Biochemist: The target is the 50S ribosomal protein L7ae from Bacillota: MNHIYGTLGIAKAARKLVSGDLLIDAIAQKRVNLVIVCEDASDRTKKNIQNKCAHYLIPCHVYGTVAQMSAALSAHRVAVGIADQGFSKSILNSLKEVKV

The starting design is a 92-residue minibinder: MSMEELVERIFKNAEKGKFKELEKDLKEFQKKYGKELLKALLMSLLFDPYEDILKKNKKNKEIIKEIKKVLNSGKIDYKIFLKILRKVEKNQ

Predicted structure:
């Protein structure tokens, strides 16, 4: 499990994640600092989440697979919001170090 | 003890200022999960809700400046965090 998914696991343990049906409302309420959407989520799902994040000025990154995210969260999830500035900054720093 | 139980206790002890218990739990976290995941946890512990607790004691003004520098640089490890904790404990 890489550092990004390890950090998501800690954030889940800290109850600092929002996912599933609550995610869109959390974005609209600006209750999340960062959103990660899986690369293999449907195009409709990615577009919907990315558009909401852009509207409410929440950083949004497309990263990894549904299989990887679901393993890290122990639940089937195509996207997750991080409701914590420190965990979000740690994940953003790790995303900057990812090479194409 | 599960990661969830340990992390919950860490955040509770930080909120209540139980720094001796917090140090013990952070050492346990590092032993079980390693230094890099501990860095992520430390970044969360140093962000704004913790600052609000520290502001209640004016002796912490310089410590808060140090914390902001660490958060901006991202250069946090266990040694730096323990040093900050001990400064806070001294002001209690």
């Amino acid at each position: 499990m890489n550092h990004i998914y390890g950090t998501l696991g800690i954030a889940k343990a800290a109850r600092k994640l929002v996912s599933g049906d609550l995610l869109i409302d959390a974005i609209a309420q600006k209750r999340v600092n960062l959103v990660i959407v899986c690369e293999d989520a449907s195009d409709r799902t990615k577009k919907n989440i990315q558009n909401k994040c852009a509207h409410y000025l929440i950083p949004c990154h497309v990263y990894g697979t549904v299989a990887q995210m679901s393993a890290a969260l122990s639940a089937h999830r195509v996207a997750v919001g991080i409701a914590d500035q420190g965990f979000s900054k740690s994940i953003l720093n790790s995303l900057k170090e990812v090479k194409v | 003890m599960s990661m969830e139980e340990l992390v919950e206790r860490i955040f509770k002890n930080a909120e209540k200022g139980k720094f001796k218990e917090l140090e013990k739990d952070l050492k346990e976290f590092q032993k079980k999960y390693g230094k890099e995941l501990l860095k992520a946890l430390l970044m969360s512990l140093l962000f704004d809700p913790y600052e609000d607790i520290l502001k209640k004691n004016k002796k912490n003004k310089e410590i808060i400046k140090e914390i902001k520098k660490v958060l901006n640089s991202g250069k946090i490890d266990y040694k730096i965090f323990l040093k900050i904790l001990r400064k806070v404990e001294k002001n209690q």

Where do they meet?

Structural biologist: Binder helices 1 and 3 cover two target helices, one bearing Ile10, Ala13 and Ala14, the other Gln85, Gly86, Phe87 and Lys89. The target's Arg15, Lys16 and Asp84 lie in adjoining loops. All structures and outcomes here are computational estimates, not measurements. Each candidate is compared with the reference, the best design so far.

Biochemist: In the binder, Phe47 rests on the target's Gln85 and Gly86, and Asp48 grazes Gln85. Do F47L and D48A improve binding?

Structural biologist: No, predicted binding is far worse. Leu47 keeps only Gln85, Ala48 makes no steady contact, and binder Phe11 loses target Phe87. Uncovering Gly86 may contribute, but either edit could be responsible.

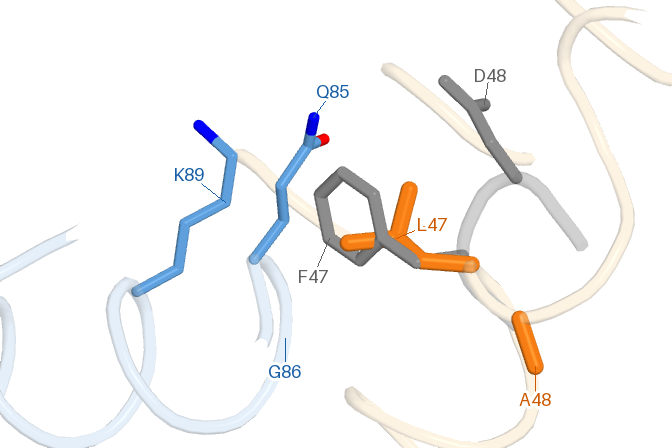
F47L and D48A near target Gln85, Gly86 and Lys89, with old side chains gray, new ones orange and target residues blue. Here and below, any dashes link polar atoms that lie close in one sampled model; the text follows the consensus of the predictions, so the two can differ.

Biochemist: Phe11 packs against the target's Ala14 and Phe87, while Leu71 brushes Lys89. What do F11Y and L71Q do?

Structural biologist: They strengthen predicted binding, and this candidate becomes the reference. Tyr11 keeps Ala14 but not Phe87, and Gln71 still only brushes Lys89. The contacts don't explain the gain.

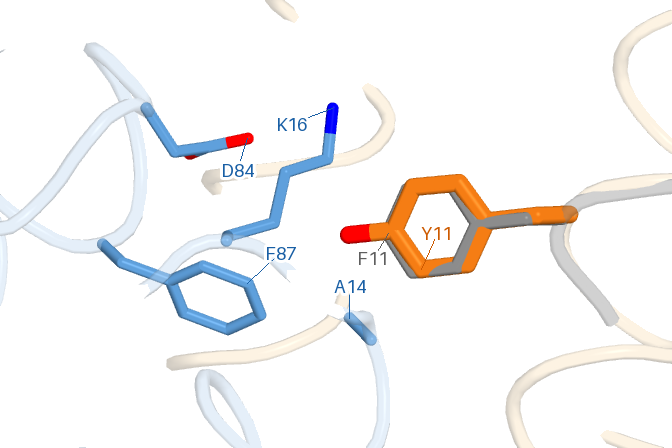
F11Y with target Ala14, Lys16, Asp84 and Phe87.

Biochemist: Glu36 and Asp48 lightly touch the target's His3 and Lys16, respectively. Do E36R and D48I hurt?

Structural biologist: Yes, badly: the prediction finds no reliable complex. Removing two acids and adding a base may suit this lysine-bearing surface poorly.

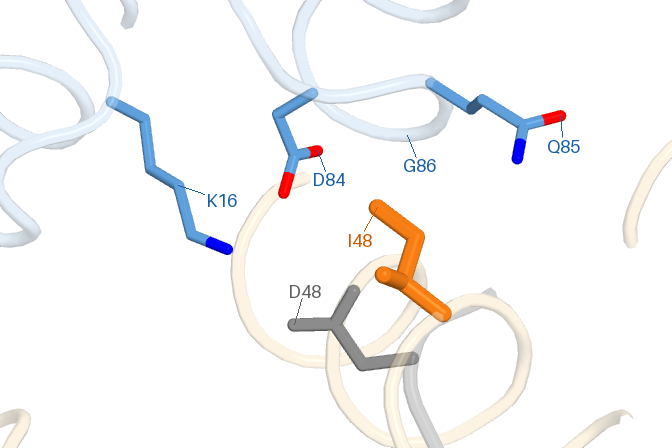
D48I overlaid on the reference pose, near target Lys16, Asp84 and Gln85.

Biochemist: Met43 lies against the target's Gly86 and Lys89. Ser44 hydrogen-bonds to Asp84 and touches Phe87. Is M43D with S44H a gain-of-binding variant?

Structural biologist: No, it is predicted to lose heavily, with no dependable pose. Aspartate puts charge where methionine supplied nonpolar packing, and histidine may be too bulky for serine's place.

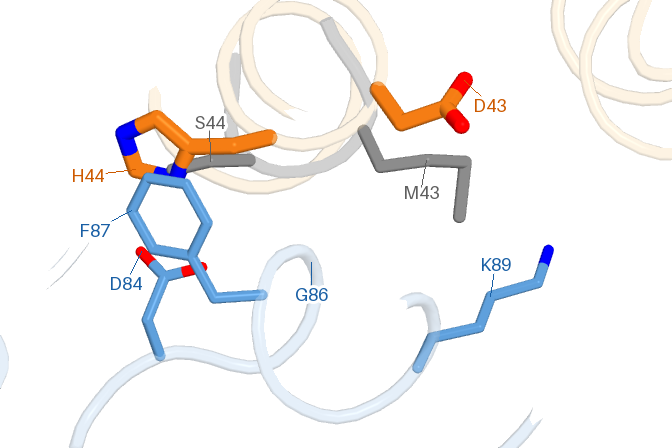
S44H and M43D with target Asp84, Gly86, Phe87 and Lys89.

Biochemist: Glu4 contacts the target's Ala13, and Tyr11 its Ala14. Do E4Y and Y11R improve binding?

Structural biologist: No, modelled binding is much worse. Tyr4 keeps Ala13 and hydrogen-bonds to target Arg15, but Arg11 leaves Ala14 and sits near Lys16. Lost packing and charge repulsion probably outweigh the new bond.

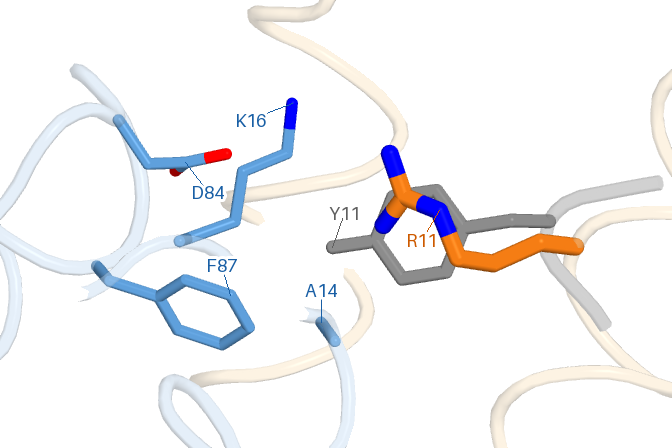
Y11R with target Ala14, Lys16, Asp84 and Phe87.

Biochemist: Phe47 covers the target's Gln85 and Gly86, while Ser73 has no steady contact. What do F47K and S73T do?

Structural biologist: Nothing notable; predicted binding holds steady, and the reference stays. Lys47 touches only Gln85, and Thr73 makes no lasting contact. So covering Gly86 from here seems dispensable, and its loss alone hardly explains the F47L candidate.

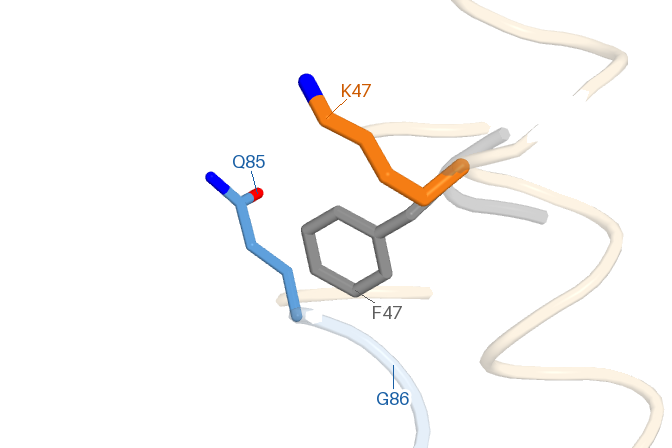
F47K with target Gln85 and Gly86.

Biochemist: Met3 packs against the target's Ile10 and Ala13, and Phe47 against Gln85 and Gly86. Do M3K and F47Y hurt?

Structural biologist: No, they are predicted to help, and both enter the reference. Each keeps its contacts, and binder Ala40 gains target Phe87. Lysine's stem and tyrosine's ring plausibly preserve packing while offering polar tips to water, though neither edit can be credited alone.

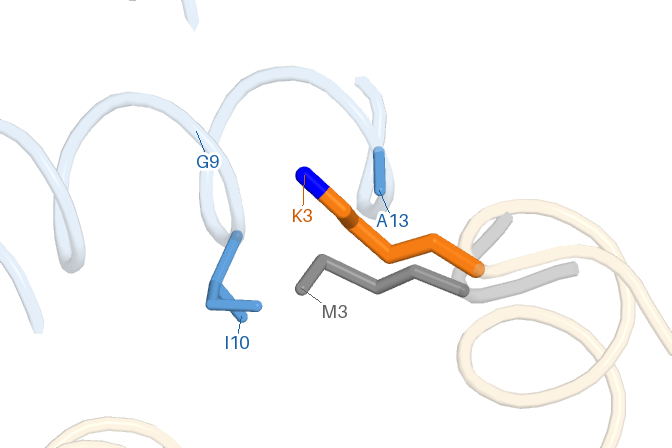
M3K with target Gly9, Ile10 and Ala13.

Biochemist: Glu4 touches the target's Ala13, and Ser44 bonds to Asp84 beside Phe87. Is E4L with S44K a gain?

Structural biologist: No, the predicted loss is large, and the binder's placement becomes uncertain. Lysine could in principle pair with Asp84, but probably lacks room.

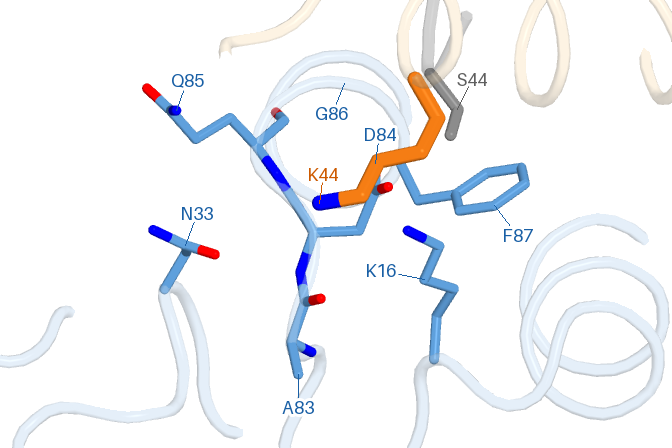
S44K overlaid on the reference pose, near target Lys16, Asp84 and Phe87.

Biochemist: Glu8 grazes the target's Arg15, and Leu26 has no steady contact. Do E8Q and L26F improve binding?

Structural biologist: No, the prediction is roughly neutral, so neither is kept. Gln8 hydrogen-bonds to Ala13's backbone and packs against Arg15, while Phe26 stays off the interface. Binder Glu4 also forms a salt bridge with Arg15, and Leu41 packs against target Ile10. Extra contacts need not mean a better design.

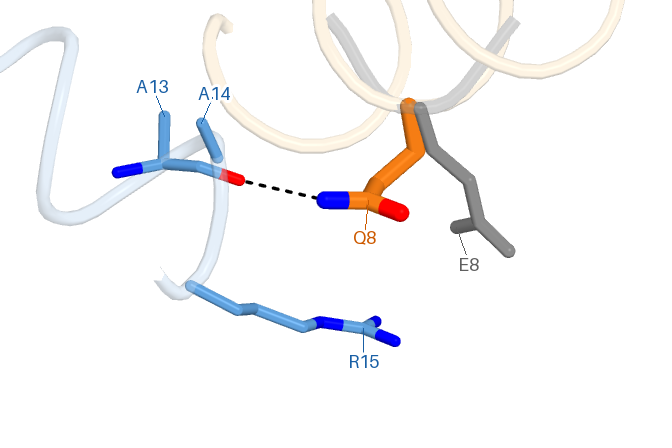
E8Q with target Ala13, Ala14 and Arg15.

Biochemist: Leu41 lightly touches the target's Ile10 and Phe87, and Tyr47 covers Gln85 and Gly86. What do L41Q and Y47L do?

Structural biologist: They sharply weaken predicted binding, leaving no convincing pose. Glutamine brings a polar group toward two hydrophobic residues, and leucine lacks tyrosine's flat face. Either could matter.

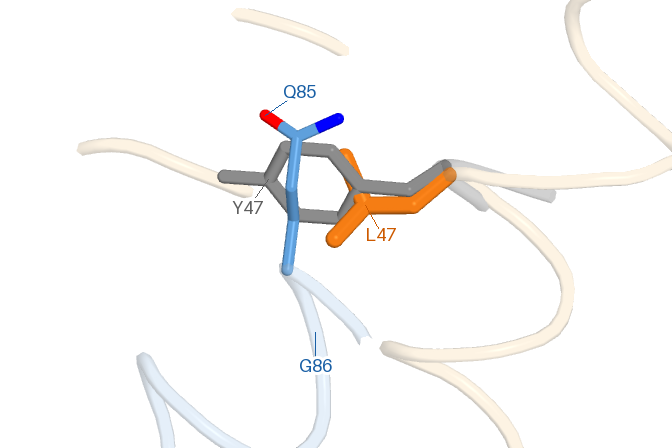
Y47L overlaid on the reference pose, with target Gln85 and Gly86.

Biochemist: Ser44 meets the target's Asp84 and Phe87, with Tyr47 on Gln85 and Gly86. Do S44R and Y47L hurt?

Structural biologist: Yes, severely; no trustworthy complex is predicted. Arginine probably crowds serine's site, though Leu47 also appears in two earlier heavy losses.

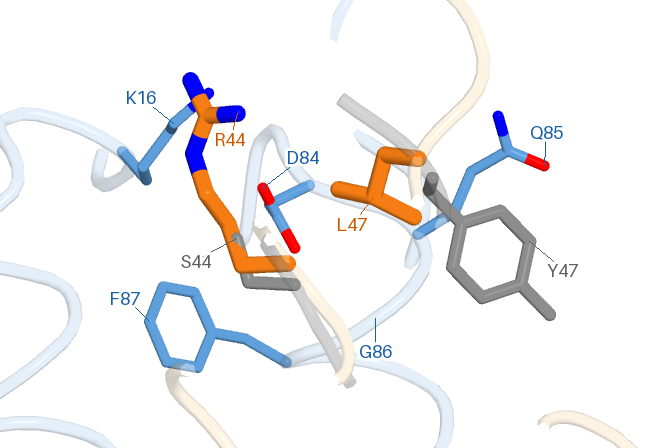
S44R and Y47L overlaid on the reference pose, near target Asp84, Gln85, Gly86 and Phe87.

Biochemist: Phe29 packs against the target's Ile10, and Leu41 skims Ile10 and Phe87. Is F29Y with L41K a gain?

Structural biologist: No, predicted binding drops steeply, without a settled pose. Both edits add polarity around Ile10. Like L41Q, this suggests the patch needs nonpolar partners, even where contact is light.

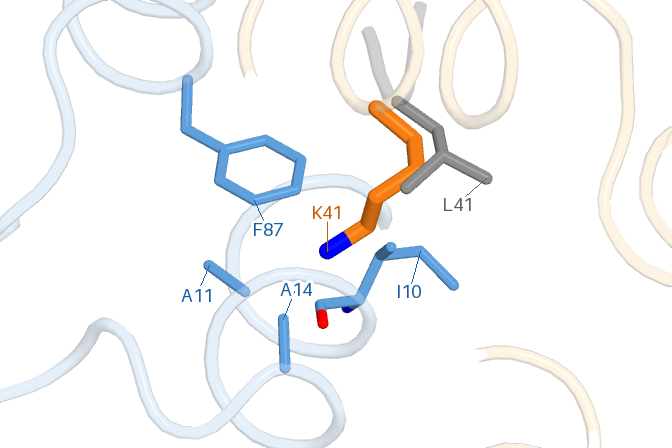
L41K overlaid on the reference pose, near target Ile10, Ala14 and Phe87.

Biochemist: Glu4 sits against the target's Ala13, and Met43 against Gly86 and Lys89. Do E4F and M43F improve binding?

Structural biologist: No, computed binding is far worse. Phe4 keeps Ala13, but Phe43 touches only Gly86. Although binder Tyr47 picks up Lys89, binder Asn72 loses its backbone hydrogen bond to that lysine. A rigid ring may fit less well than flexible methionine.

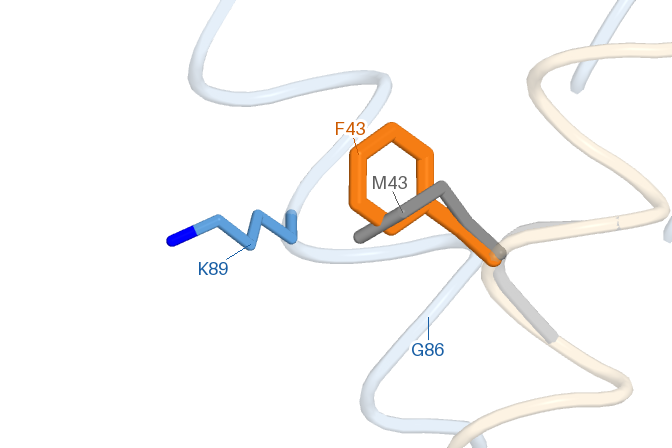
M43F with target Gly86 and Lys89.

Biochemist: Lys3 rests on the target's Ile10 and Ala13, and Met43 on Gly86 and Lys89. What do K3R and M43F do?

Structural biologist: They greatly weaken predicted binding. Arg3 trades Ala13 for Gly9, and binder Asp48 comes near target Asp84, a like charge. Phe43 again loses Lys89 and the Asn72 bond goes, making the shared edit the likelier cause.

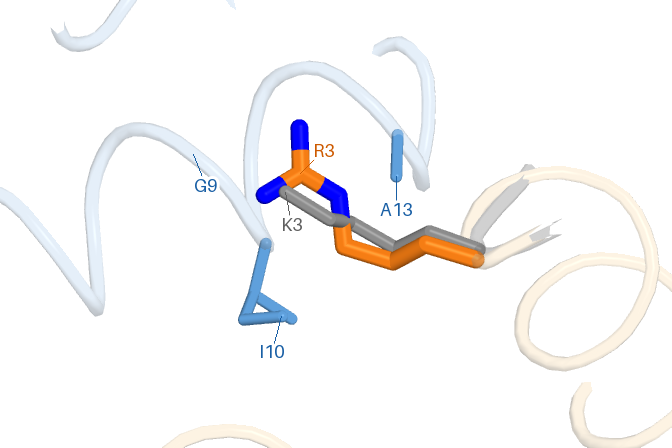
K3R with target Gly9, Ile10 and Ala13.

Biochemist: Ser44 bonds to the target's Asp84 and touches Phe87, while Tyr47 covers Gln85 and Gly86. Do S44G and Y47F hurt?

Structural biologist: Yes, greatly, with no reliable pose predicted. Phe47 was tolerated in earlier references, so suspicion falls on glycine, which loses the hydroxyl and can destabilize a helix. Small size alone seems insufficient.

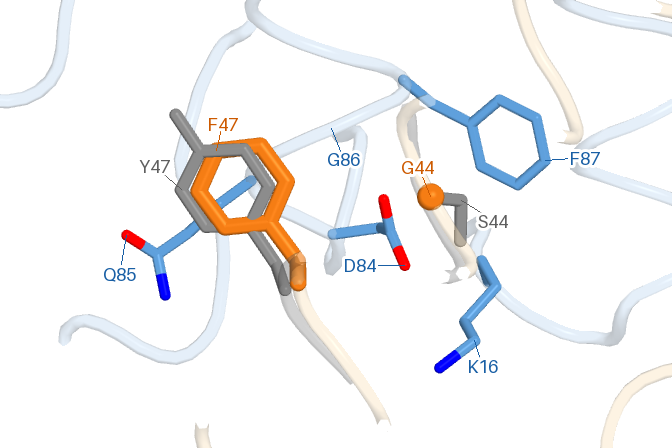
Y47F and S44G overlaid on the reference pose, near target Asp84, Gln85, Gly86 and Phe87.

Biochemist: Lys3 contacts the target's Ile10 and Ala13, and Tyr47 its Gln85 and Gly86. Is K3E with Y47R a gain?

Structural biologist: No, it loses predicted binding. Glu3 keeps only Ile10. Arg47 hydrogen-bonds to Gln85 but leaves Gly86, and binder Asp48 approaches target Asp84. Thinner packing and repulsion may outweigh the added bond.

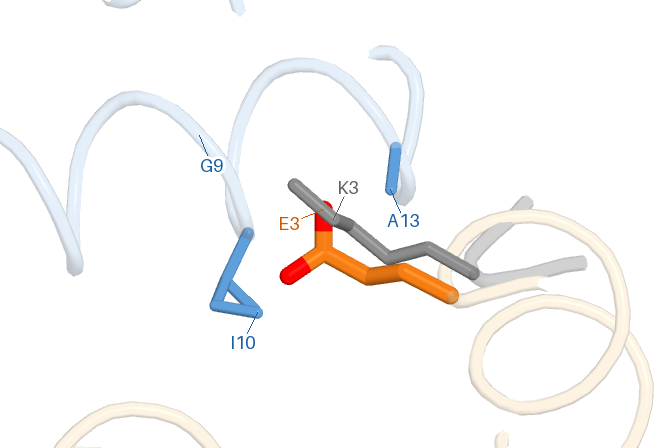
K3E with target Gly9, Ile10 and Ala13.

Biochemist: Met43 packs against the target's Gly86 and Lys89, and Asp48 forms a salt bridge with Lys16. Do M43Y and D48Q improve binding?

Structural biologist: No, predicted binding is worse. Gln48 swaps the salt bridge for a hydrogen bond to Asp84. Tyr43 keeps only Gly86, and the Asn72 bond disappears, again suggesting that rings fit poorly here.

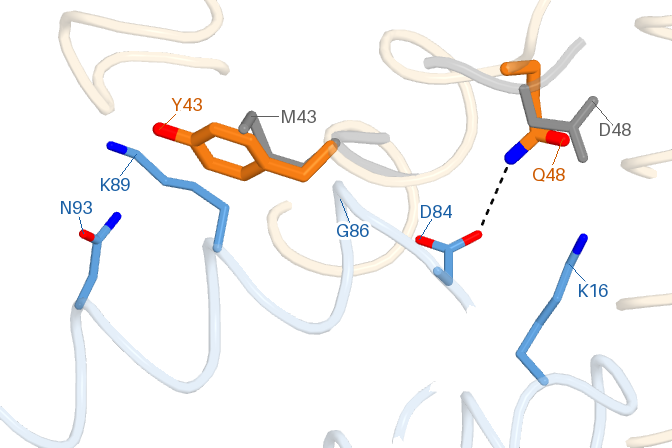
M43Y and D48Q with target Lys16, Asp84, Gly86 and Lys89.

Biochemist: Which design is best overall?

Structural biologist: The one carrying M3K, F11Y, F47Y and L71Q, predicted to bind far better than the start, with a confidently modelled interface: MSKEELVERIYKNAEKGKFKELEKDLKEFQKKYGKELLKALLMSLLYDPYEDILKKNKKNKEIIKEIKKVQNSGKIDYKIFLKILRKVEKNQ

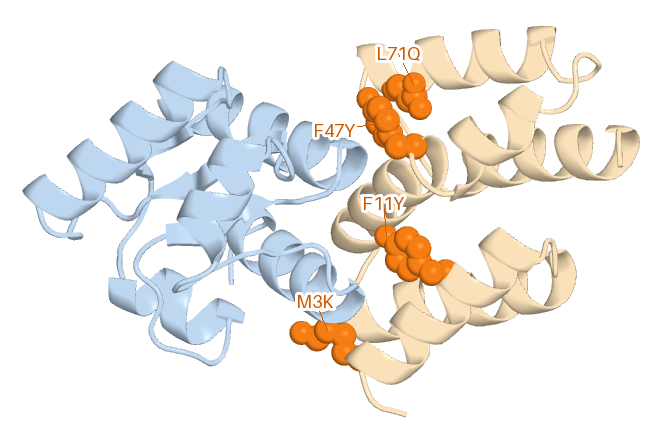
The final complex, with the target pale blue, the binder pale orange and changed side chains as orange spheres.

Biochemist: What does this target want from a binder?

Structural biologist: The predictions favor nonpolar packing over the target's Ile10, Ala13, Ala14 and Phe87, supplied by binder Val7, Phe29, Leu37, Ala40, the Tyr11 ring and probably the Lys3 stem, with Leu41 nearby. They favor small, hydrogen-bonding Ser44 at target Asp84, and flexible Met43 over Gly86 and Lys89, preserving the Asn72 bond. Tyr47 suits Gln85 and Gly86, though lysine there was tolerated, and Asp48 complements target Lys16.

They disfavor bulk or glycine at binder position 44, rings or aspartate at 43, polar groups at 41, leucine at 47 and arginine at 11. Since every edit came paired with another, these preferences remain inferences.